# Reshaping a minibinder against a Pseudomonas MarR regulator

The surface in question mixes helix, strand and loop, with nonpolar patches set among charged side chains. It belongs to a MarR family winged helix-turn-helix transcriptional regulator from Pseudomonas, and the binder is a helical protein of 90 residues. All structures and binding outcomes here are computed, and none has been measured.

Target sequence: MFDLQNIGTQQTAMEAFFFGYQAFTAKADEMLARRGLSRVHHRILFFIGKYPGLSMKQLLGYLGVSKQALNTPLRQLLEMDLVESLAAEDDKRKRLLGLTREGAKLELALRREQAKLLQRAFGEAGEAAVEGWLRVNQALGRAHQAATVQE

Starting binder: QSLESIYRELMKVSRRFSSPAGFAIKQLAGILAAVAEADDDDDDDASDAALFFIDRFRRIIAEHGDDPSLGPSVRSLMRAAYRLLARARQ

A model of the two together, with the target as the first chain:
């Protein structure tokens, strides 16, 4: 039985969360770095992949960054032919963004490496632990969303 | 109908559109190409790729599958690709 109010248990949980996240991102970070890319590029690939044809304004909204912070990494992805930009049919001044074939392959490879780590960890921990992990993380996420809405 | 023939046809059709539906078709074709390339190297990798992207593939079809600009033949190709991806996980 864990004592949830024990400071040692809370410190253990904080360390496990930190090192778990570090492990979760390590392979993806390495794959990105080999191509001269970083986590901001991964986030761009993720949102364009999730929302094919999204506009620049929508992308800025999802990322929560300034236009200046987006311009350079987005240009890099366009030059590498991982993202493409086309004028919208109903407004040629509006640019729509999508993944290229190679961009979709890279986004898939990054997500697969993270999924492999989760699959191994879930197999080791077992179903009950996975359910507990999901419940704890969802509770943290709800608390964050509630605080964000108040602000 | 093979994964290769399906993604080639989807890429061909997608070039006629600069719309969210057109980009969705290009992304589906990229997913199919990635699955086809993984299948050449390792059957387990192809199955994992199909499983990993099946939910995104289904969501794109649900959001864009009734777009009148796509037409029934494109929707039939998308459904055929979905069935092949679903079988690959088995």
């Amino acid at each position: 039985m864990f004592d949830l109010q024990n400071i040692g248990t809370q410190q253990t949980a904080m360390e496990a969360f930190f090192f778990g996240y570090q492990a979760f991102t390590a392979k993806a970070d390495e794959m990105l770095a080999r191509r001269g890319l970083s986590r901001v590029h991964h986030r761009i690939l993720f949102f364009i992949g999730k929302y094919p044809g999204l506009s620049m304004k929508q992308l800025l909204g999802y990322l929560g960054v300034s236009k200046q912070a987006l311009n350079t990494p987005l240009r890099q992805l366009l030059e590498m032919d991982l993202v493409e930009s086309l004028a919208a049919e109903d407004d040629k001044r509006k640019r729509l963004l999508g993944l290229t074939r190679e961009g979709a392959k890279l986004e898939l490879a990054l997500r697969r490496e993270q999924a492999k780590l989760l699959q191994r960890a879930f197999g080791e921990a077992g179903e009950a632990a996975v359910e507990g992990w999901l419940r704890v993380n969802q509770a943290l996420g709800r608390a964050h969303q509630a605080a964000t809405v108040q602000e | 109908q093979s994964l290769e023939s399906i993604y080639r046809e989807l890429m061909k059709v997608s070039r006629r559109f600069s719309s969210p539906a057109g980009f969705a078709i290009k992304q589906l074709a990229g997913i199919l190409a990635a699955v086809a390339e993984a299948d050449d190297d390792d059957d387990d990798d192809a199955s994992d790729a199909a499983l990993f992207f099946i939910d995104r593939f289904r969501r794109i079809i649900a959001e864009h599958g009734d777009d009148p600009s796509l037409g029934p033949s494109v929707r039939s190709l998308m459904r055929a690709a979905y069935r092949l991806l679903a079988r690959a996980r088995q």

Each round makes substitutions in the parent sequence, meaning the best design so far.

## A24K

Ala24 lies in the binder's second helix, with unknown contacts because the starting design cannot be placed reliably on the target. Is the binder predicted to attach better after A24K?

No, about as before. Its placement stays uncertain, and lysine is not kept.

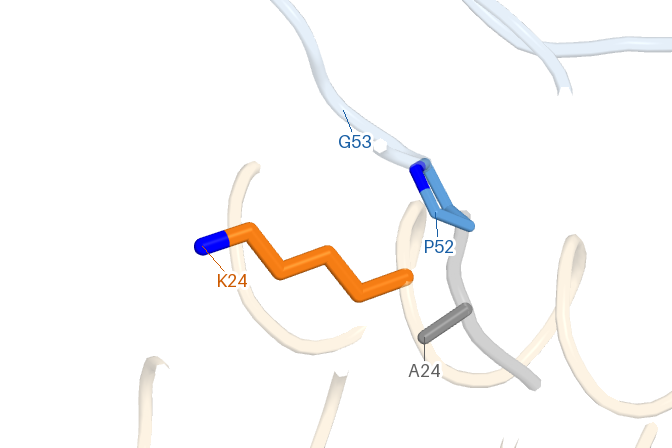
A24K near target Pro52 and Gly53, with the old side chain gray, the new one orange and target residues blue. Here and below, any dashes link polar atoms that lie close in one sampled model; the text counts only contacts that most of the models share.

## S18D and F53H

Suppose the binder's loop residue Ser18 becomes aspartate and its third-helix Phe53 becomes histidine, neither having known partners. Would predicted binding be poorer?

Yes, poorer. No dependable pose emerges to explain why.

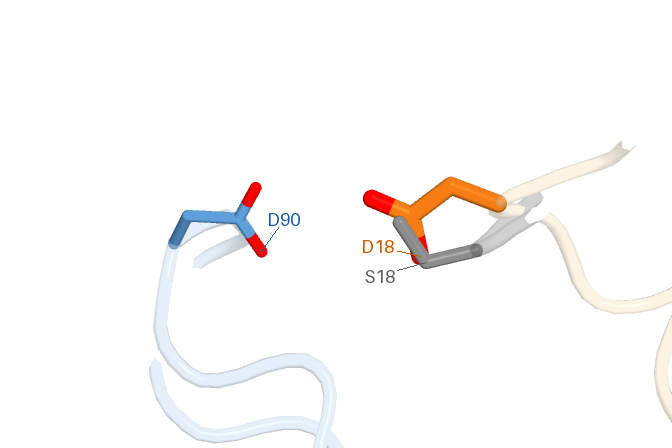
S18D near target Asp90, with the old binder laid onto the new pose.

## P20S and A33W

Binder Pro20 and Ala33 sit in the second helix, also without established contacts. Does the P20S and A33W variant retain less predicted affinity than the parent sequence?

Yes, it retains less. The complex remains unresolved, so neither substitution can be singled out.

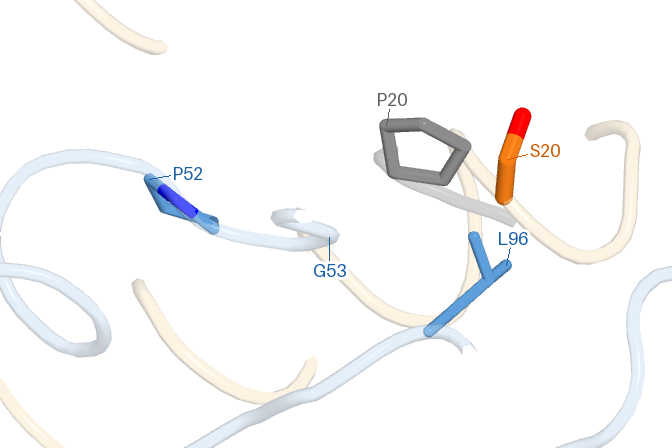
P20S near target Pro52, Gly53 and Leu96.

## F23N and R59K

Would F23N in the binder's second helix and R59K in its third, both at positions with undetermined contacts, disrupt modelled binding?

Yes, it weakens. Asparagine gives up a large nonpolar ring, but without a trustworthy pose that is only a possible cause.

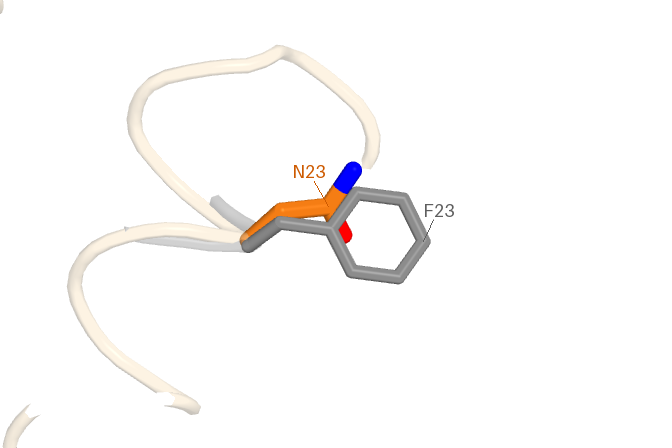
F23N, with the old binder laid onto the new pose and no target residue close enough to draw.

## S18Q and E37L

Binder Ser18 and second-helix Glu37 have no assignable partners. Is S18Q with E37L expected to outperform the parent sequence?

No, it underperforms. Docking is still too uncertain to supply a reason, and the starting design remains the parent sequence.

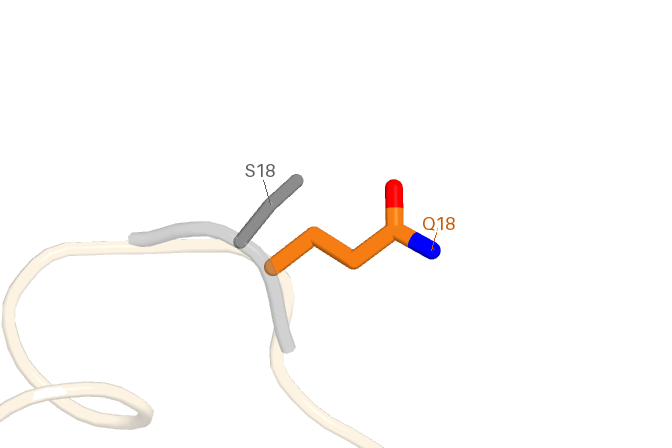
S18Q, with the old binder laid onto the new pose and no target residue within drawing range.

## R56Q and F57Y

Arg56 and Phe57 are neighbours in the binder's third helix, their contacts unknown. Is attachment predicted to improve after R56Q and F57Y?

Yes, and both are carried forward. A credible pose appears, in which Gln56 rests against target Leu108 and hydrogen-bonds to Arg111, while Tyr57 makes no consistent contact. Removing a positive charge near Arg111 may ease repulsion, though the substitutions are not tested separately.

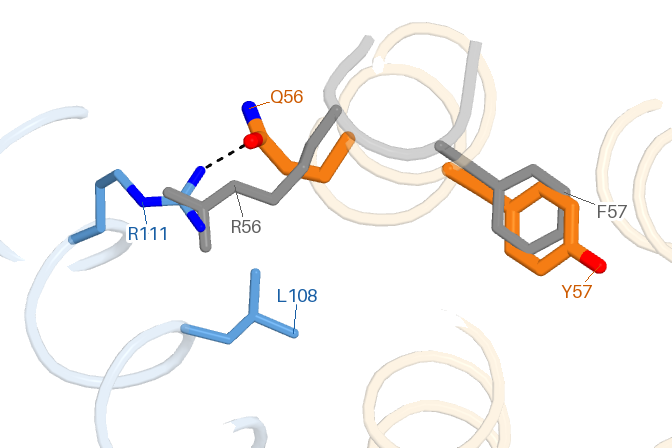
R56Q and F57Y near target Leu108 and Arg111, with the old binder laid onto the new pose.

## F23I and F52G

Binder Phe23 covers target Pro52, Gly53, Glu84, Leu86, Leu96, Leu97 and Gly98. The binder's third-helix Phe52 lies against target Leu108, Arg111, Arg112 and Ala115. Suppose F23I and F52G are present: would modelled binding suffer?

Yes, and the pose becomes unreliable. Both rings are gone, and glycine may also loosen the helix, but either substitution could be responsible.

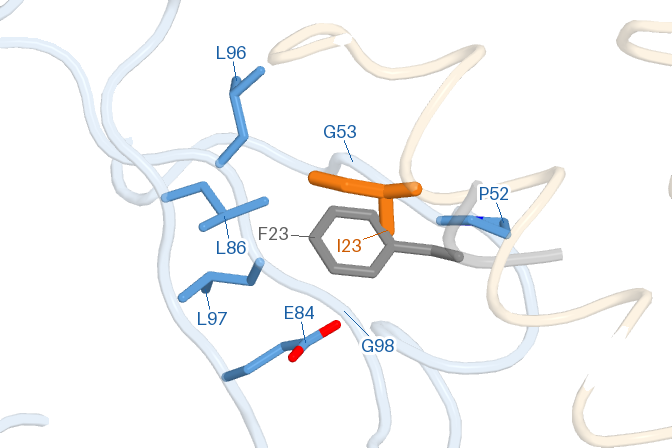
F23I beside target Pro52, Gly53, Glu84, Leu86 and Leu96.

## F23M and E37Y

Binder Phe23 spans that same patch, while Glu37 forms a salt bridge with target Lys105. Does F23M with E37Y retain less predicted affinity?

Yes, less. Met23 keeps much of the patch, but Tyr37 finds no lasting partner, and binder Asp45 loses its bonds to target Arg112 and Lys116. The lost charge pairs may outweigh new contacts from binder Ser18, Pro20 and Gln27.

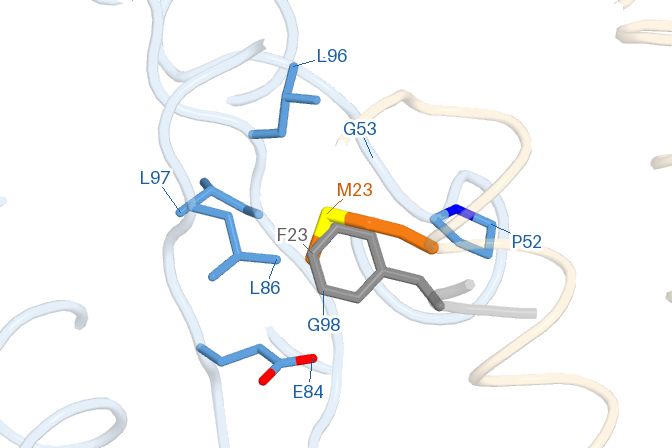
F23M beside target Gly53, Glu84, Leu86, Leu96 and Leu97.

## I31Y and D45E

The binder's second-helix Ile31 touches target Leu108, and its third-helix Asp45 has a backbone hydrogen bond to Arg112 and a salt bridge with Lys116. Would I31Y and D45E disrupt predicted binding?

No, they enhance it, and both stay. Tyr31 keeps Leu108 and adds a hydrogen bond to Arg111. Glu45 lies against Arg112, which gains a salt bridge from binder Asp42. Tyrosine plausibly suits a leucine bordered by charges, although the credit cannot be divided.

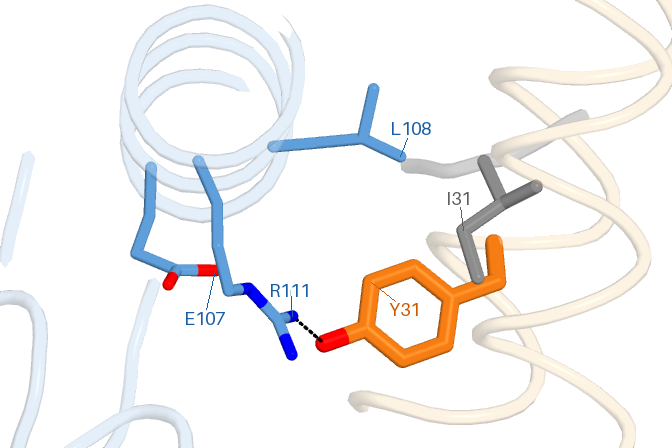
I31Y beside target Glu107, Leu108 and Arg111.

## F23Y and D48E

Binder Phe23 still covers the patch around target Leu86 and Leu96, and third-helix Asp48 nestles against target Arg112 in a salt bridge. Is F23Y with D48E predicted to outperform the parent sequence?

No, it does far worse, and no convincing pose remains. An added hydroxyl might fit the patch poorly, or the longer acid might misplace its charge.

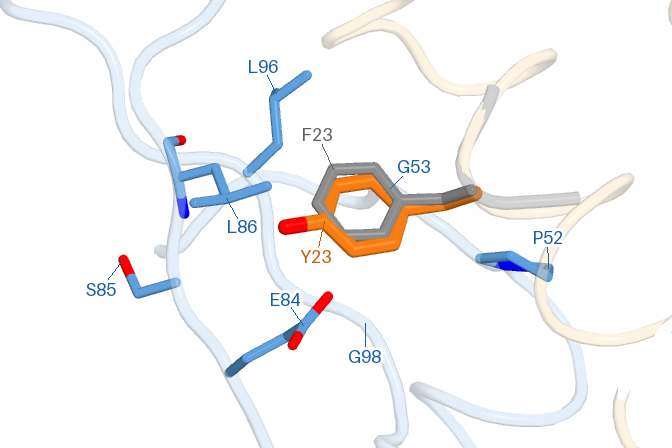
F23Y beside target Pro52, Gly53, Glu84, Leu86 and Leu96.

## F23I

Binder Phe23 reaches from target Pro52 across to the strands carrying Leu86 and Leu96. Is the binder expected to attach better after F23I alone?

Yes, and isoleucine joins the parent sequence. Ile23 touches just Gly53, Leu86 and Leu96. Binder Pro20 now meets Leu96, Lys26 meets Glu84, and Gln27 hydrogen-bonds to the Ile48 backbone, though Tyr31 loses its bond to Arg111.

A compact nonpolar side chain may let the helix settle better. This casts suspicion on F52G for the earlier paired loss, although the parent sequence has since changed.

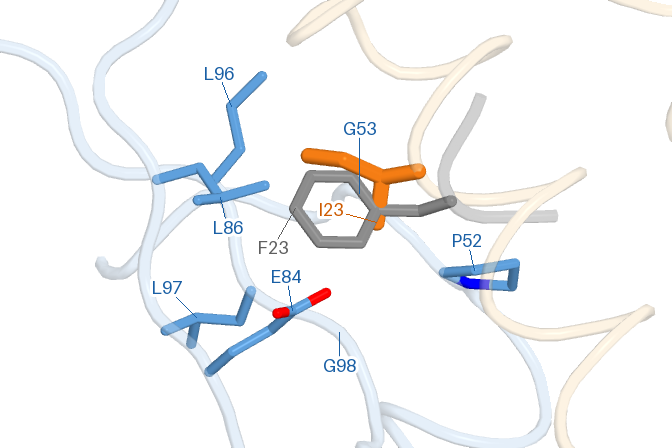
F23I beside target Gly53, Leu86 and Leu96.

## G30R

Gly30, in the binder's second helix, only grazes target Arg101 and Ala104. Suppose it becomes arginine: would predicted binding be poorer?

No, better, and G30R is kept. Arg30 forms a salt bridge with target Glu84, hydrogen-bonds to the Leu99 backbone and lies along Thr100 and Arg101. Its reach and charge probably repay the contacts lost by binder Ser18 and Lys26, and replacing glycine may steady the helix.

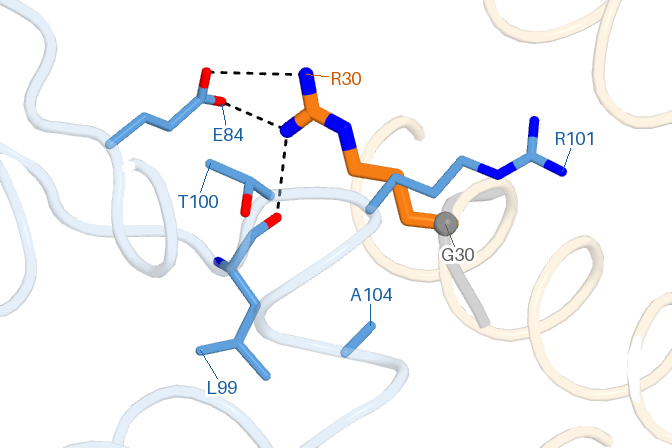
G30R among target Glu84, Leu99, Thr100, Arg101 and Ala104.

## S18R and A33E

Binder Ser18 touches target Leu86 and hydrogen-bonds to Glu89, while Ala33 rests on target Arg101. Does S18R with A33E retain less predicted affinity?

No, it holds more, and both are adopted. Glu33 adds a salt bridge with Arg101, whereas Arg18 meets Glu89 only backbone to backbone. The new charge pair is an appealing explanation, but neither substitution is isolated.

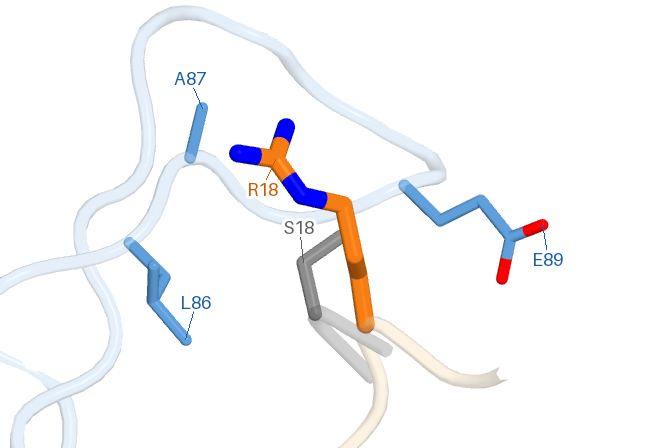
S18R near target Leu86, Ala87 and Glu89.

## S19N

Ser19, in a binder loop, just brushes target Leu96. Would S19N disrupt modelled binding?

No, it looks undisturbed. Asn19 is equally peripheral, which probably explains the indifference, and serine stays.

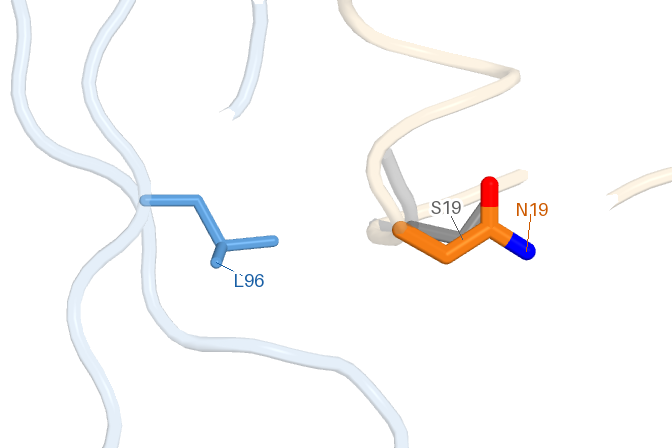
S19N near target Leu96.

## D44A and P72R

Neither Asp44 in the binder's third helix nor Pro72 in its fourth touches the target consistently. Is D44A with P72R predicted to outperform the parent sequence?

No, it falls far behind. The new residues also stay clear of the target, but binder Gln27 loses its hydrogen bonds to the Ile48 and Leu99 backbones. Local contacts do not explain this; a shift in the fold, or added positive charge against a basic surface, might.

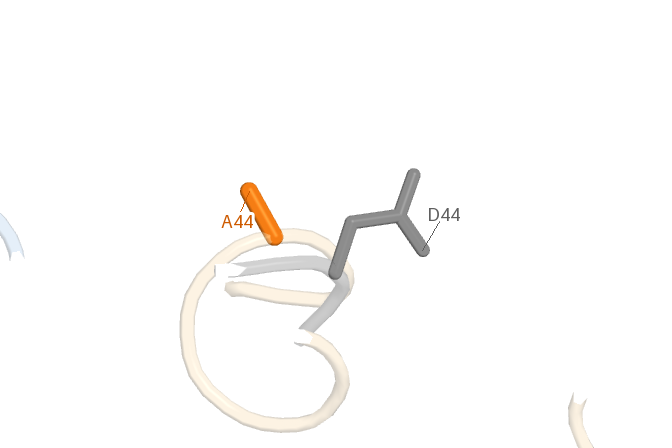
D44A, with no target residue close enough to draw.

## What this target wants

The best design carries S18R, F23I, G30R, I31Y, A33E, D45E, R56Q and F57Y. It is predicted to bind far better than the start, with a well-defined interface.

Final binder: QSLESIYRELMKVSRRFRSPAGIAIKQLARYLEAVAEADDDDDDEASDAALFFIDQYRRIIAEHGDDPSLGPSVRSLMRAAYRLLARARQ

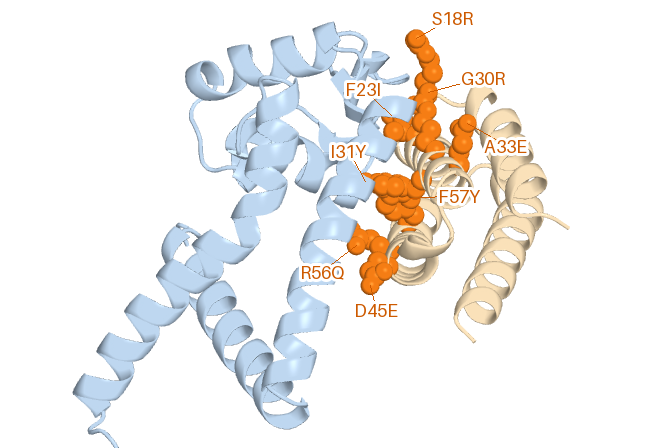
The whole final complex, with the target pale blue, the binder pale orange and side chains that differ from the start as orange spheres.

The predictions favor a second helix that matches the target's mixed surface. Binder position 23 suits a compact nonpolar residue against target Pro52, Leu86 and Leu96. Gln27 bonds to the target backbone, and Tyr31 covers Leu99, Ala104 and Leu108 while hydrogen-bonding to Glu107. Long basic side chains at 26 and 30 pair with target Glu84, and an acid at 33 pairs with Arg101.

In the third helix, they favor acids at 42 and 45 facing target Arg112 and Lys116, with Phe53 against Arg111. Gln56 and Tyr57 supply neutral hydrogen-bonding groups, which in the final model reach the target backbone at Lys50 and Gly49.

The predictions discourage removing binder Glu37 or Asp44, lengthening Asp48, putting glycine at 52 or arginine at 72, and placing asparagine or tyrosine at 23. Each warning comes from paired substitutions, so it applies most firmly to the combination tried.